User: The target is a CopG-family ribbon-helix-helix protein from Sphingomonas.

Target sequence: MSYRHCTVRLTPEQYVRLTDMAKREGHPPAEIIRRAVDFFFNGHKLLTESQTRHIKICEYSQVALDTIIREEHPEFHDRIVSETTRRMERLHGPR

Starting minibinder: MTEEQKKKMKKDLLIVVRQMFKFVMEYKKDYLSEEERKELYDLAVEKTEEAWDRRAKLPEDFLDIANKAKNLALILSDIPNLEEALEVVKNFFN

Co-folded model of the target and the binder:
């Protein structure tokens, strides 16, 4: 398999970190760059899919729980809201 | 809470929880068999029921346990391996 040529300009900090890592691992800097590009695209796809799944689950949960409390357990609503506020104070305040 | 209120809230909790876990299993159709998805789903529901029965004393515990089940669903949606997912479910509610 042949590689395509690409010229990149790095910040001085990026260059130092890249060359230090290359020296430590005994690999050319280009190999480290190739690994970083693979990691970025694979991670970006997985993160986007994970975010989509998480959003759907969270939106469903919020709508369903709010609906159930309002329609099936309205007598508990004020108590639940008050306790939520009290817990926010504990998490924010000294413990 | 009266025992009657606790049973009613449990029914409502499980409606939400079962649907959240169904979403998770839909995301796993491409890499877990129907039998594997059922095993994971059933265990997740069972552990949520046990947590409710053991811990629910106040109406606000409904939100606590629902939020924990939501967090379990989020975590499971990201775990492709069945054995790892089952282990997470077994220990999630302490």
């Amino acid at each position: 398999m042949s590689y395509r040529h690409c010229t990149v300009r790095l910040t001085p900090e990026q260059y130092v970190r890249l060359t230090d890592m290359a020296k430590r691992e005994g690999h050319p800097p280009a190999e480290i760059i190739r690994r970083a590009v693979d990691f970025f695209f694979n991670g970006h796809k997985l993160l986007t899919e994970s975010q989509t799944r998480h959003i759907k689950i969270c939106e469903y949960s919020q709508v369903a729980l709010d609906t159930i409390i309002r329609e099936e357990h309205p007598e508990f609503h004020d108590r639940i809201v008050s306790e939520t506020t009290r817990r926010m104070e504990r998490l924010h305040g000294p413990r | 809470m009266t025992e009657e209120q606790k049973k009613k809230m449990k029914k409502d909790l499980l409606i939400v929880v079962r649907q959240m876990f169904k979403f998770v299993m839909e995301y796993k159709k491409d890499y877990l068999s129907e039998e594997e998805r059922k095993e994971l789903y059933d265990l997740a529901v069972e552990k949520t029921e046990e947590a409710w029965d053991r811990r629910a004393k106040l109406p606000e515990d409904f939100l606590d346990i629902a939020n924990k089940a939501k967090n379990l669903a989020l975590i499971l949606s990201d775990i492709p391996n069945l054995e790892e997912a089952l282990e997470v479910v077994k220990n999630f509610f302490n």

Model: All structures and binding effects here are computed, not measured, and may be mistaken.

User: The first round is F23V/F62W in the binder. What happens?

Model: F23 rests against the target's K56 and Y60, and F62 against its L65 and I69. Predicted affinity falls sharply, and no reliable bound arrangement emerges. Valine may cover too little of Y60, or tryptophan may crowd L65 and I69.

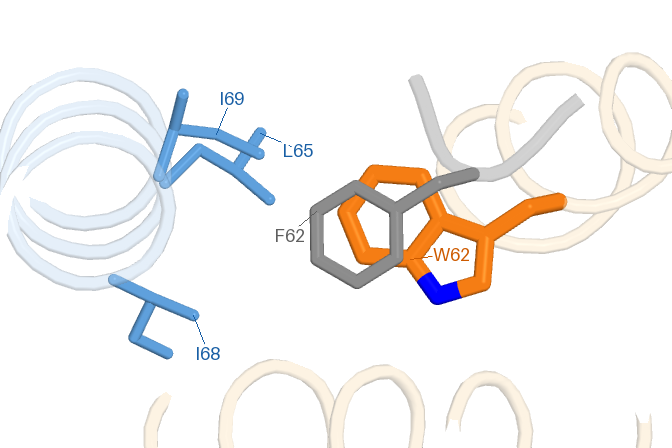
F62W beside target L65, I68 and I69, with the old side chain gray, the new one orange and target residues blue. Throughout, dashed lines are the polar contacts of just the one model drawn; the text follows the consensus of the predictions, so the two can differ.

User: What about V16Y/P59D?

Model: V16, in the binder's first helix, touches target A64 and L65; P59, in its third, meets target F76 and R79. Predicted binding is much weaker, with no clear placement. Tyrosine could be too large here, or aspartate too polar beside F76.

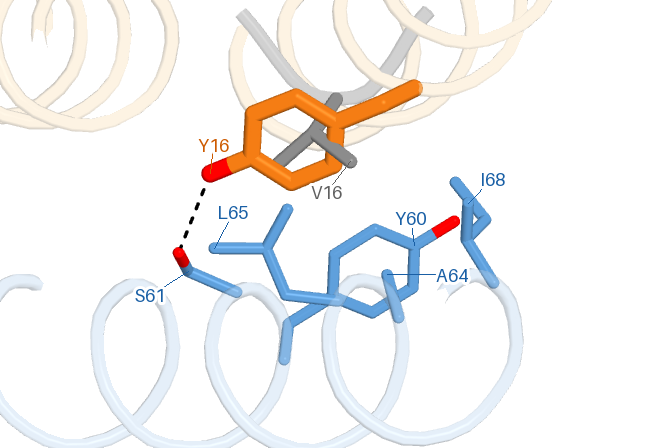
V16Y with target Y60, S61, A64, L65 and I68.

User: And F23L/L74F?

Model: F23 lies on target K56 and Y60. L74 nestles among target H54, I57 and C58, with a backbone hydrogen bond to H54. The pair is predicted to be very harmful. The complex is too uncertain to interpret, though phenylalanine may overfill leucine's niche.

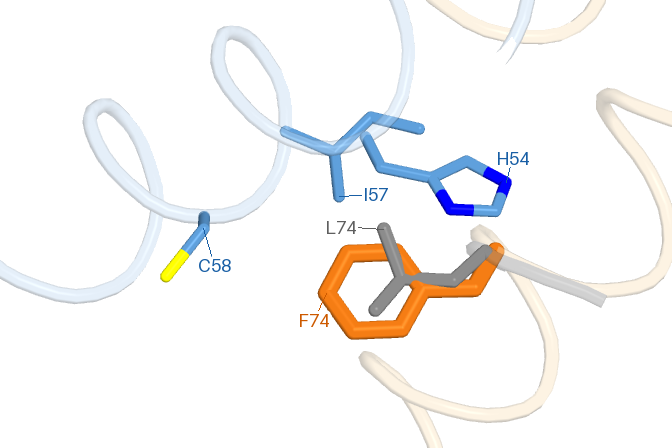
L74F with target H54, I57 and C58.

User: How does M9L/F23W fare?

Model: M9 touches target F76, and F23 again starts on K56 and Y60. Predicted affinity rises, making this the best design so far. L9 reaches target H73 as well as F76, while W23 keeps both partners, although binder V16 loses A64 and L65. Leucine's branching or tryptophan's broader ring may improve the fit.

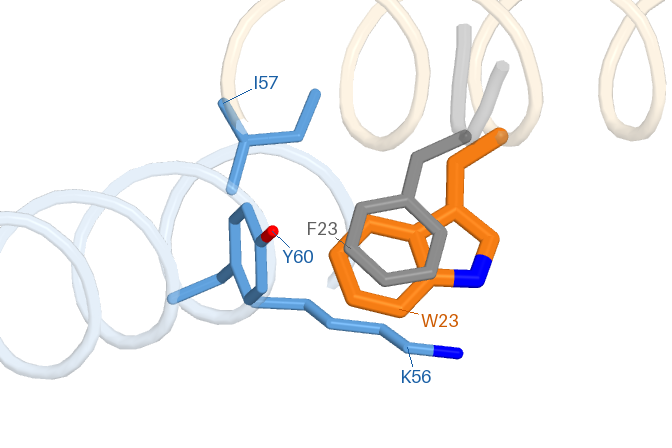
F23W with target K56, I57 and Y60.

User: From that design, what does D12K/Q19I do?

Model: D12 touches target I68 and hydrogen-bonds to H73; Q19 leans on target Y60. Predicted affinity is far lower, and the binder has no dependable position. Lysine cannot accept a hydrogen bond as aspartate does, which may contribute.

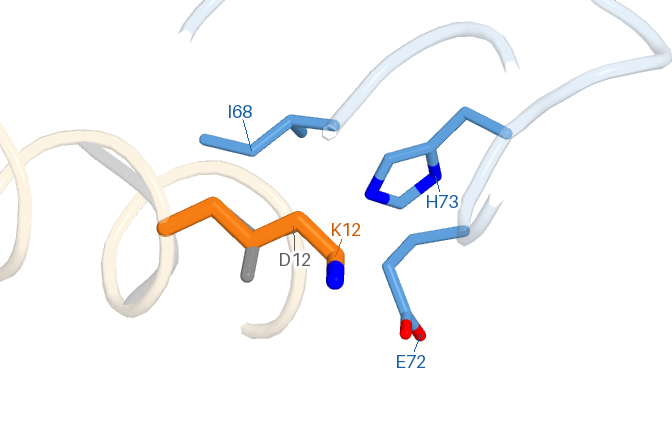
D12K, overlaid on the earlier design's pose, with target I68, E72 and H73.

User: What about W23Y/L63W?

Model: W23 covers target K56 and Y60, while L63 touches target L65 and I80. The change is computed to be strongly unfavorable, leaving the binding mode unresolved. Tyrosine offers less ring surface, and tryptophan may not fit leucine's space.

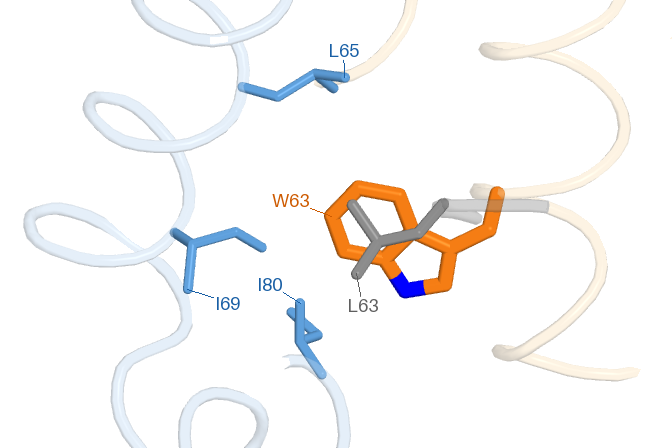
L63W with target L65, I69 and I80.

User: And Q5M/F62M?

Model: Q5 only grazes target E75 and F76, whereas F62 now contacts target L65, I68 and I69. Predicted binding is stronger, so this becomes the best design so far. M5 settles on F76, and binder K8 gains a salt bridge to target E72. M62 makes no lasting target contact, so perhaps removing the ring lets the helices seat differently.

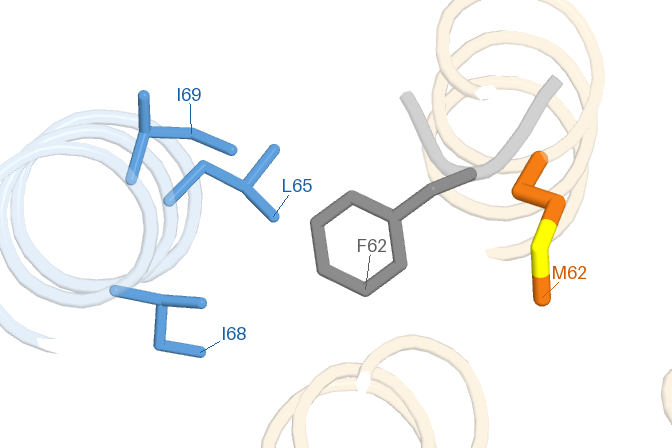
F62M with target L65, I68 and I69.

User: Building on that, what about D64T/A73N?

Model: D64 forms a salt bridge with target R87, and A73 faces target I57. Predicted affinity falls. T64 hydrogen-bonds to R87 and N73 still touches I57. The likely costs are the lost charge pairing, a polar amide beside a hydrophobic residue, or both.

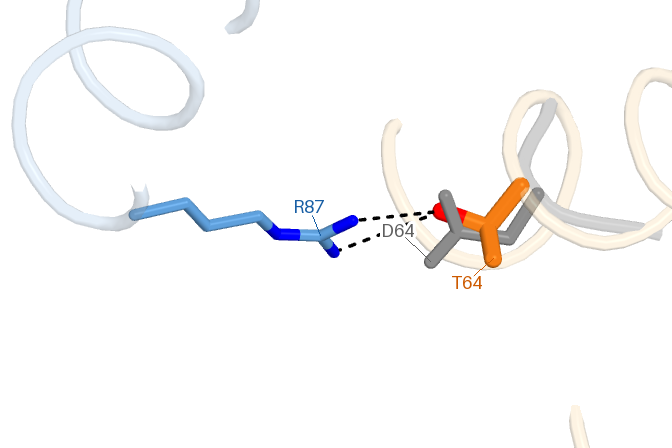
D64T with target R87.

User: How about L9R/E60K?

Model: L9 sits against target H73 and F76. E60 forms a salt bridge with target R79, though it also lies against the like-charged E83. Predicted binding is far weaker, without a trustworthy complex. Arginine brings charge to an aromatic patch, and lysine could repel R79.

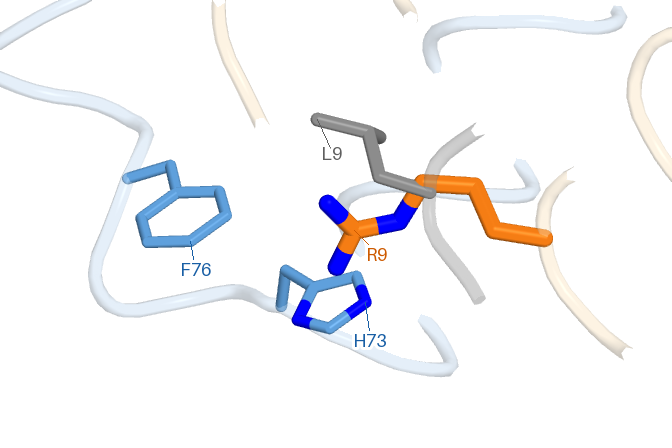
L9R with target H73 and F76.

User: What does D12A/M20R do?

Model: D12 hydrogen-bonds to target H73, near I68 and the acidic E72; M20 lies against target I57 and Y60. Predicted affinity drops steeply, and the binder's placement is uncertain. Alanine cannot keep that hydrogen bond, and arginine may bury a charge.

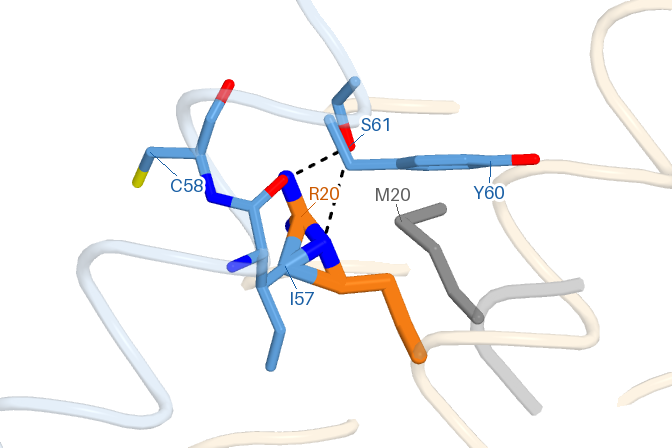
M20R with target I57, C58, Y60 and S61.

User: And L58K/E60Y?

Model: L58, in a binder loop, just brushes target R79, which E60 holds by a salt bridge. These mutations are predicted to be harmful. K58 has no consistent partner, and Y60 of the binder touches only target E83. Losing the bridge plausibly outweighs relieving the repulsion from E83.

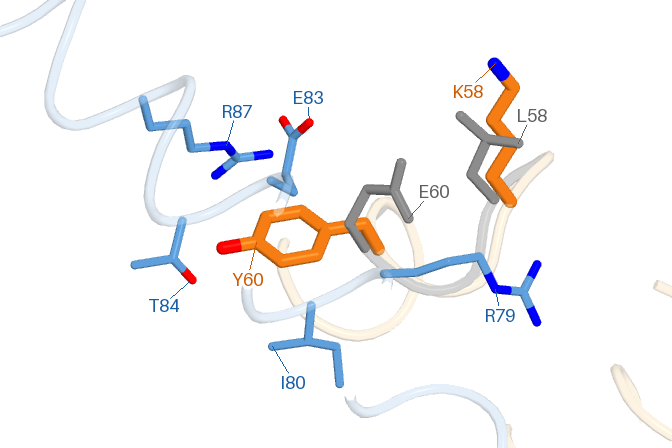
E60Y and L58K with target R79, I80, E83, T84 and R87.

User: What about Q19F/A73I?

Model: Q19 rests on target Y60, and A73 on target I57. Predicted affinity is much lower. Both replacements keep those partners, but binder V16 loses Y60 for I68, and M20 trades I57 for S61. The added bulk may displace neighboring contacts.

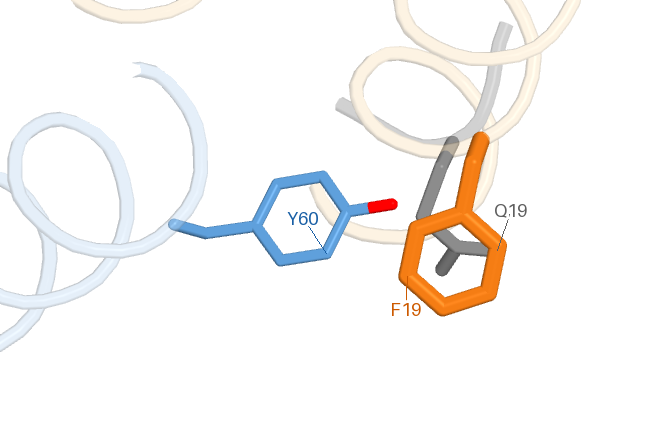
Q19F with target Y60.

User: How does K8E/L63I fare?

Model: K8 touches target H73 and holds E72 through a salt bridge and a hydrogen bond to its backbone. L63 now meets target I69 and I80. The pair is predicted to be harmless, but no clear gain, so it is not kept. E8 only skims H73, I63 retains just I69, and binder K70 gains target C58. K8's bonds appear dispensable, unless something compensates.

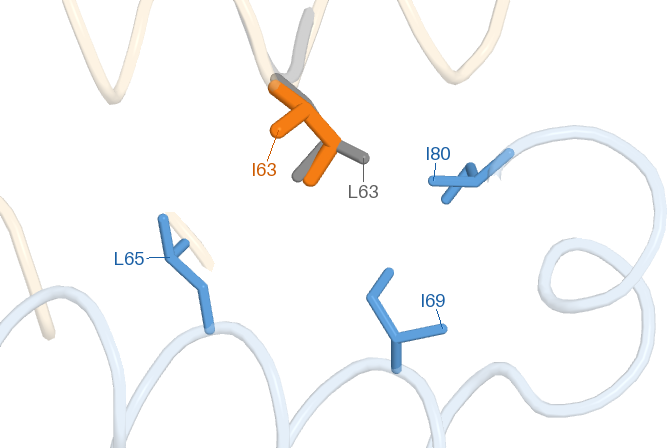
L63I with target L65, I69 and I80.

User: What about M5Q/S77V?

Model: M5 lies on target F76, and S77 has a backbone hydrogen bond to target R53. Predicted affinity is higher, giving a new best design so far. The restored Q5 still touches F76. V77 rests against R53 and H54, although that hydrogen bond and binder D78's salt bridge to R53 disappear. Valine's added nonpolar surface is the likelier cause, but it is not isolated.

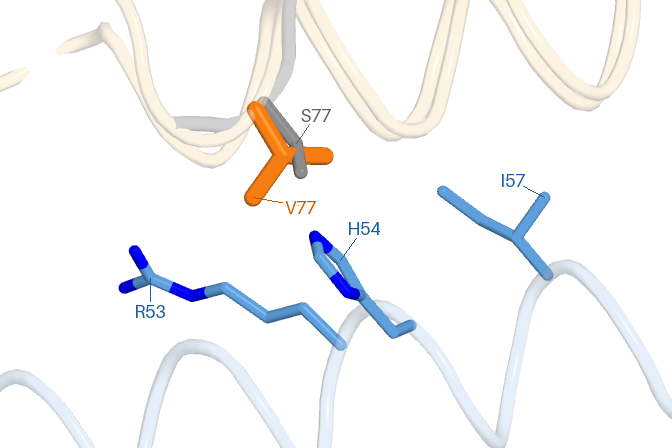
S77V with target R53, H54 and I57.

User: From there, what does L9M/Y27D do?

Model: L9 contacts target H73 and F76, and Y27 lies along target R53. The change is computed to be unfavorable. M9 keeps both partners and D27 adds a salt bridge to R53, so the contacts don't readily explain it. An exposed charge pair may be worth less than tyrosine's ring.

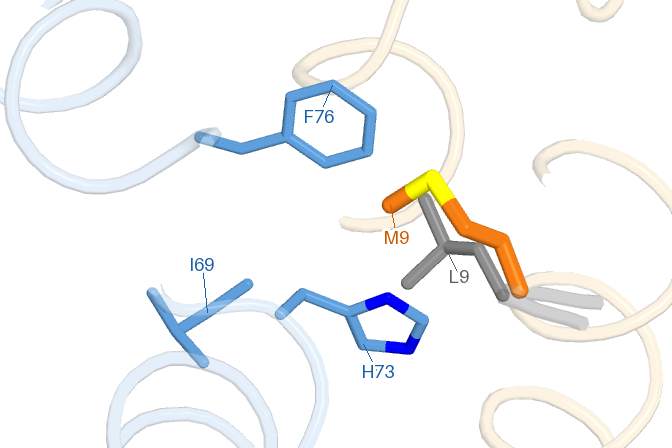
L9M with target I69, H73 and F76.

User: And Q19W/P59W?

Model: Q19 touches target Y60, and P59 sits against target F76 and R79. Predicted binding is much weaker. The tryptophans keep those partners, and W59 adds I80. However, binder Q5 loses F76, V16 loses Y60, and E60 loses its bridge to R79, suggesting that the large rings disturb the surrounding fit.

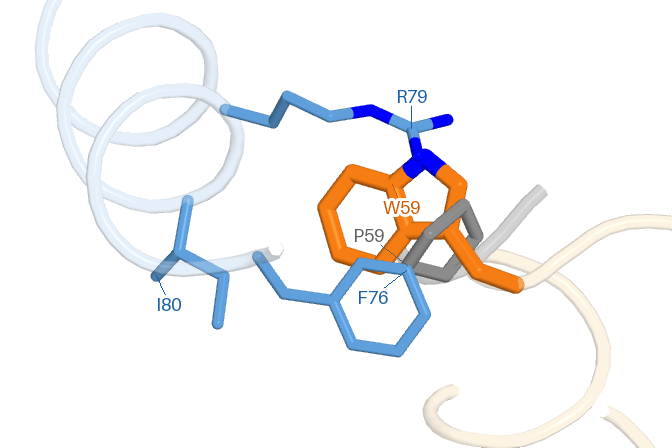
P59W with target F76, R79 and I80.

User: Which design is best overall?

Model: The one carrying M9L/F23W/F62M/S77V. Its predicted binding is far stronger than the starting design's, and its modelled interface is confident.

Final sequence: MTEEQKKKLKKDLLIVVRQMFKWVMEYKKDYLSEEERKELYDLAVEKTEEAWDRRAKLPEDMLDIANKAKNLALILVDIPNLEEALEVVKNFFN

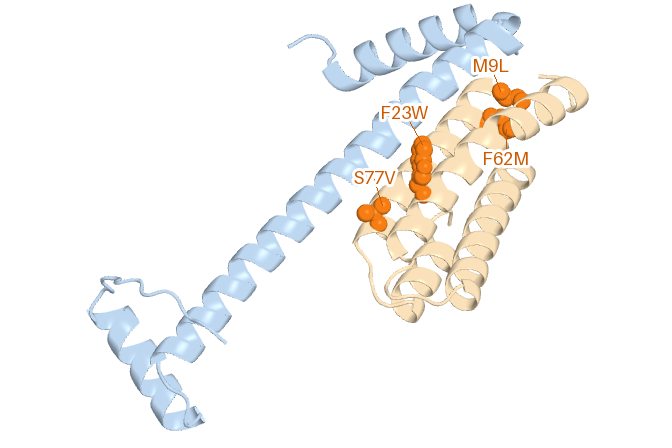
The final complex, with the target pale blue, the binder pale orange and side chains that differ from the start as orange spheres.

User: What does this target want from a binder?

Model: The predictions favor two helices laying closely fitted, mostly nonpolar side chains along the target, though paired mutations leave each position's role an inference.

On the binder's first helix, they favor L9 against target H73 and F76, a compact V16 by A64, M20 against I57 and Y60, W23 over K56 and Y60, and Y27 along R53. On the third, they favor P59 by target F76, leucine or isoleucine at 63 by I69, a small A73 facing I57, and L74 and V77 around H54. Position 62 accepts methionine and needs no direct contact.

The polar links to keep are binder D12 to target H73, E60 to R79, and D64 to R87. D78 also hydrogen-bonds to target S50 and H54, but is never varied.

The predictions argue against positive charges at binder positions 9, 12, 20 and 60, hydrophobic replacements for Q19, and large aromatic substitutions at 16, 59, 62, 63 and 74. Extra bulk accompanies a predicted gain at 23 and 77, but elsewhere the modelled interface seems to have little room for it.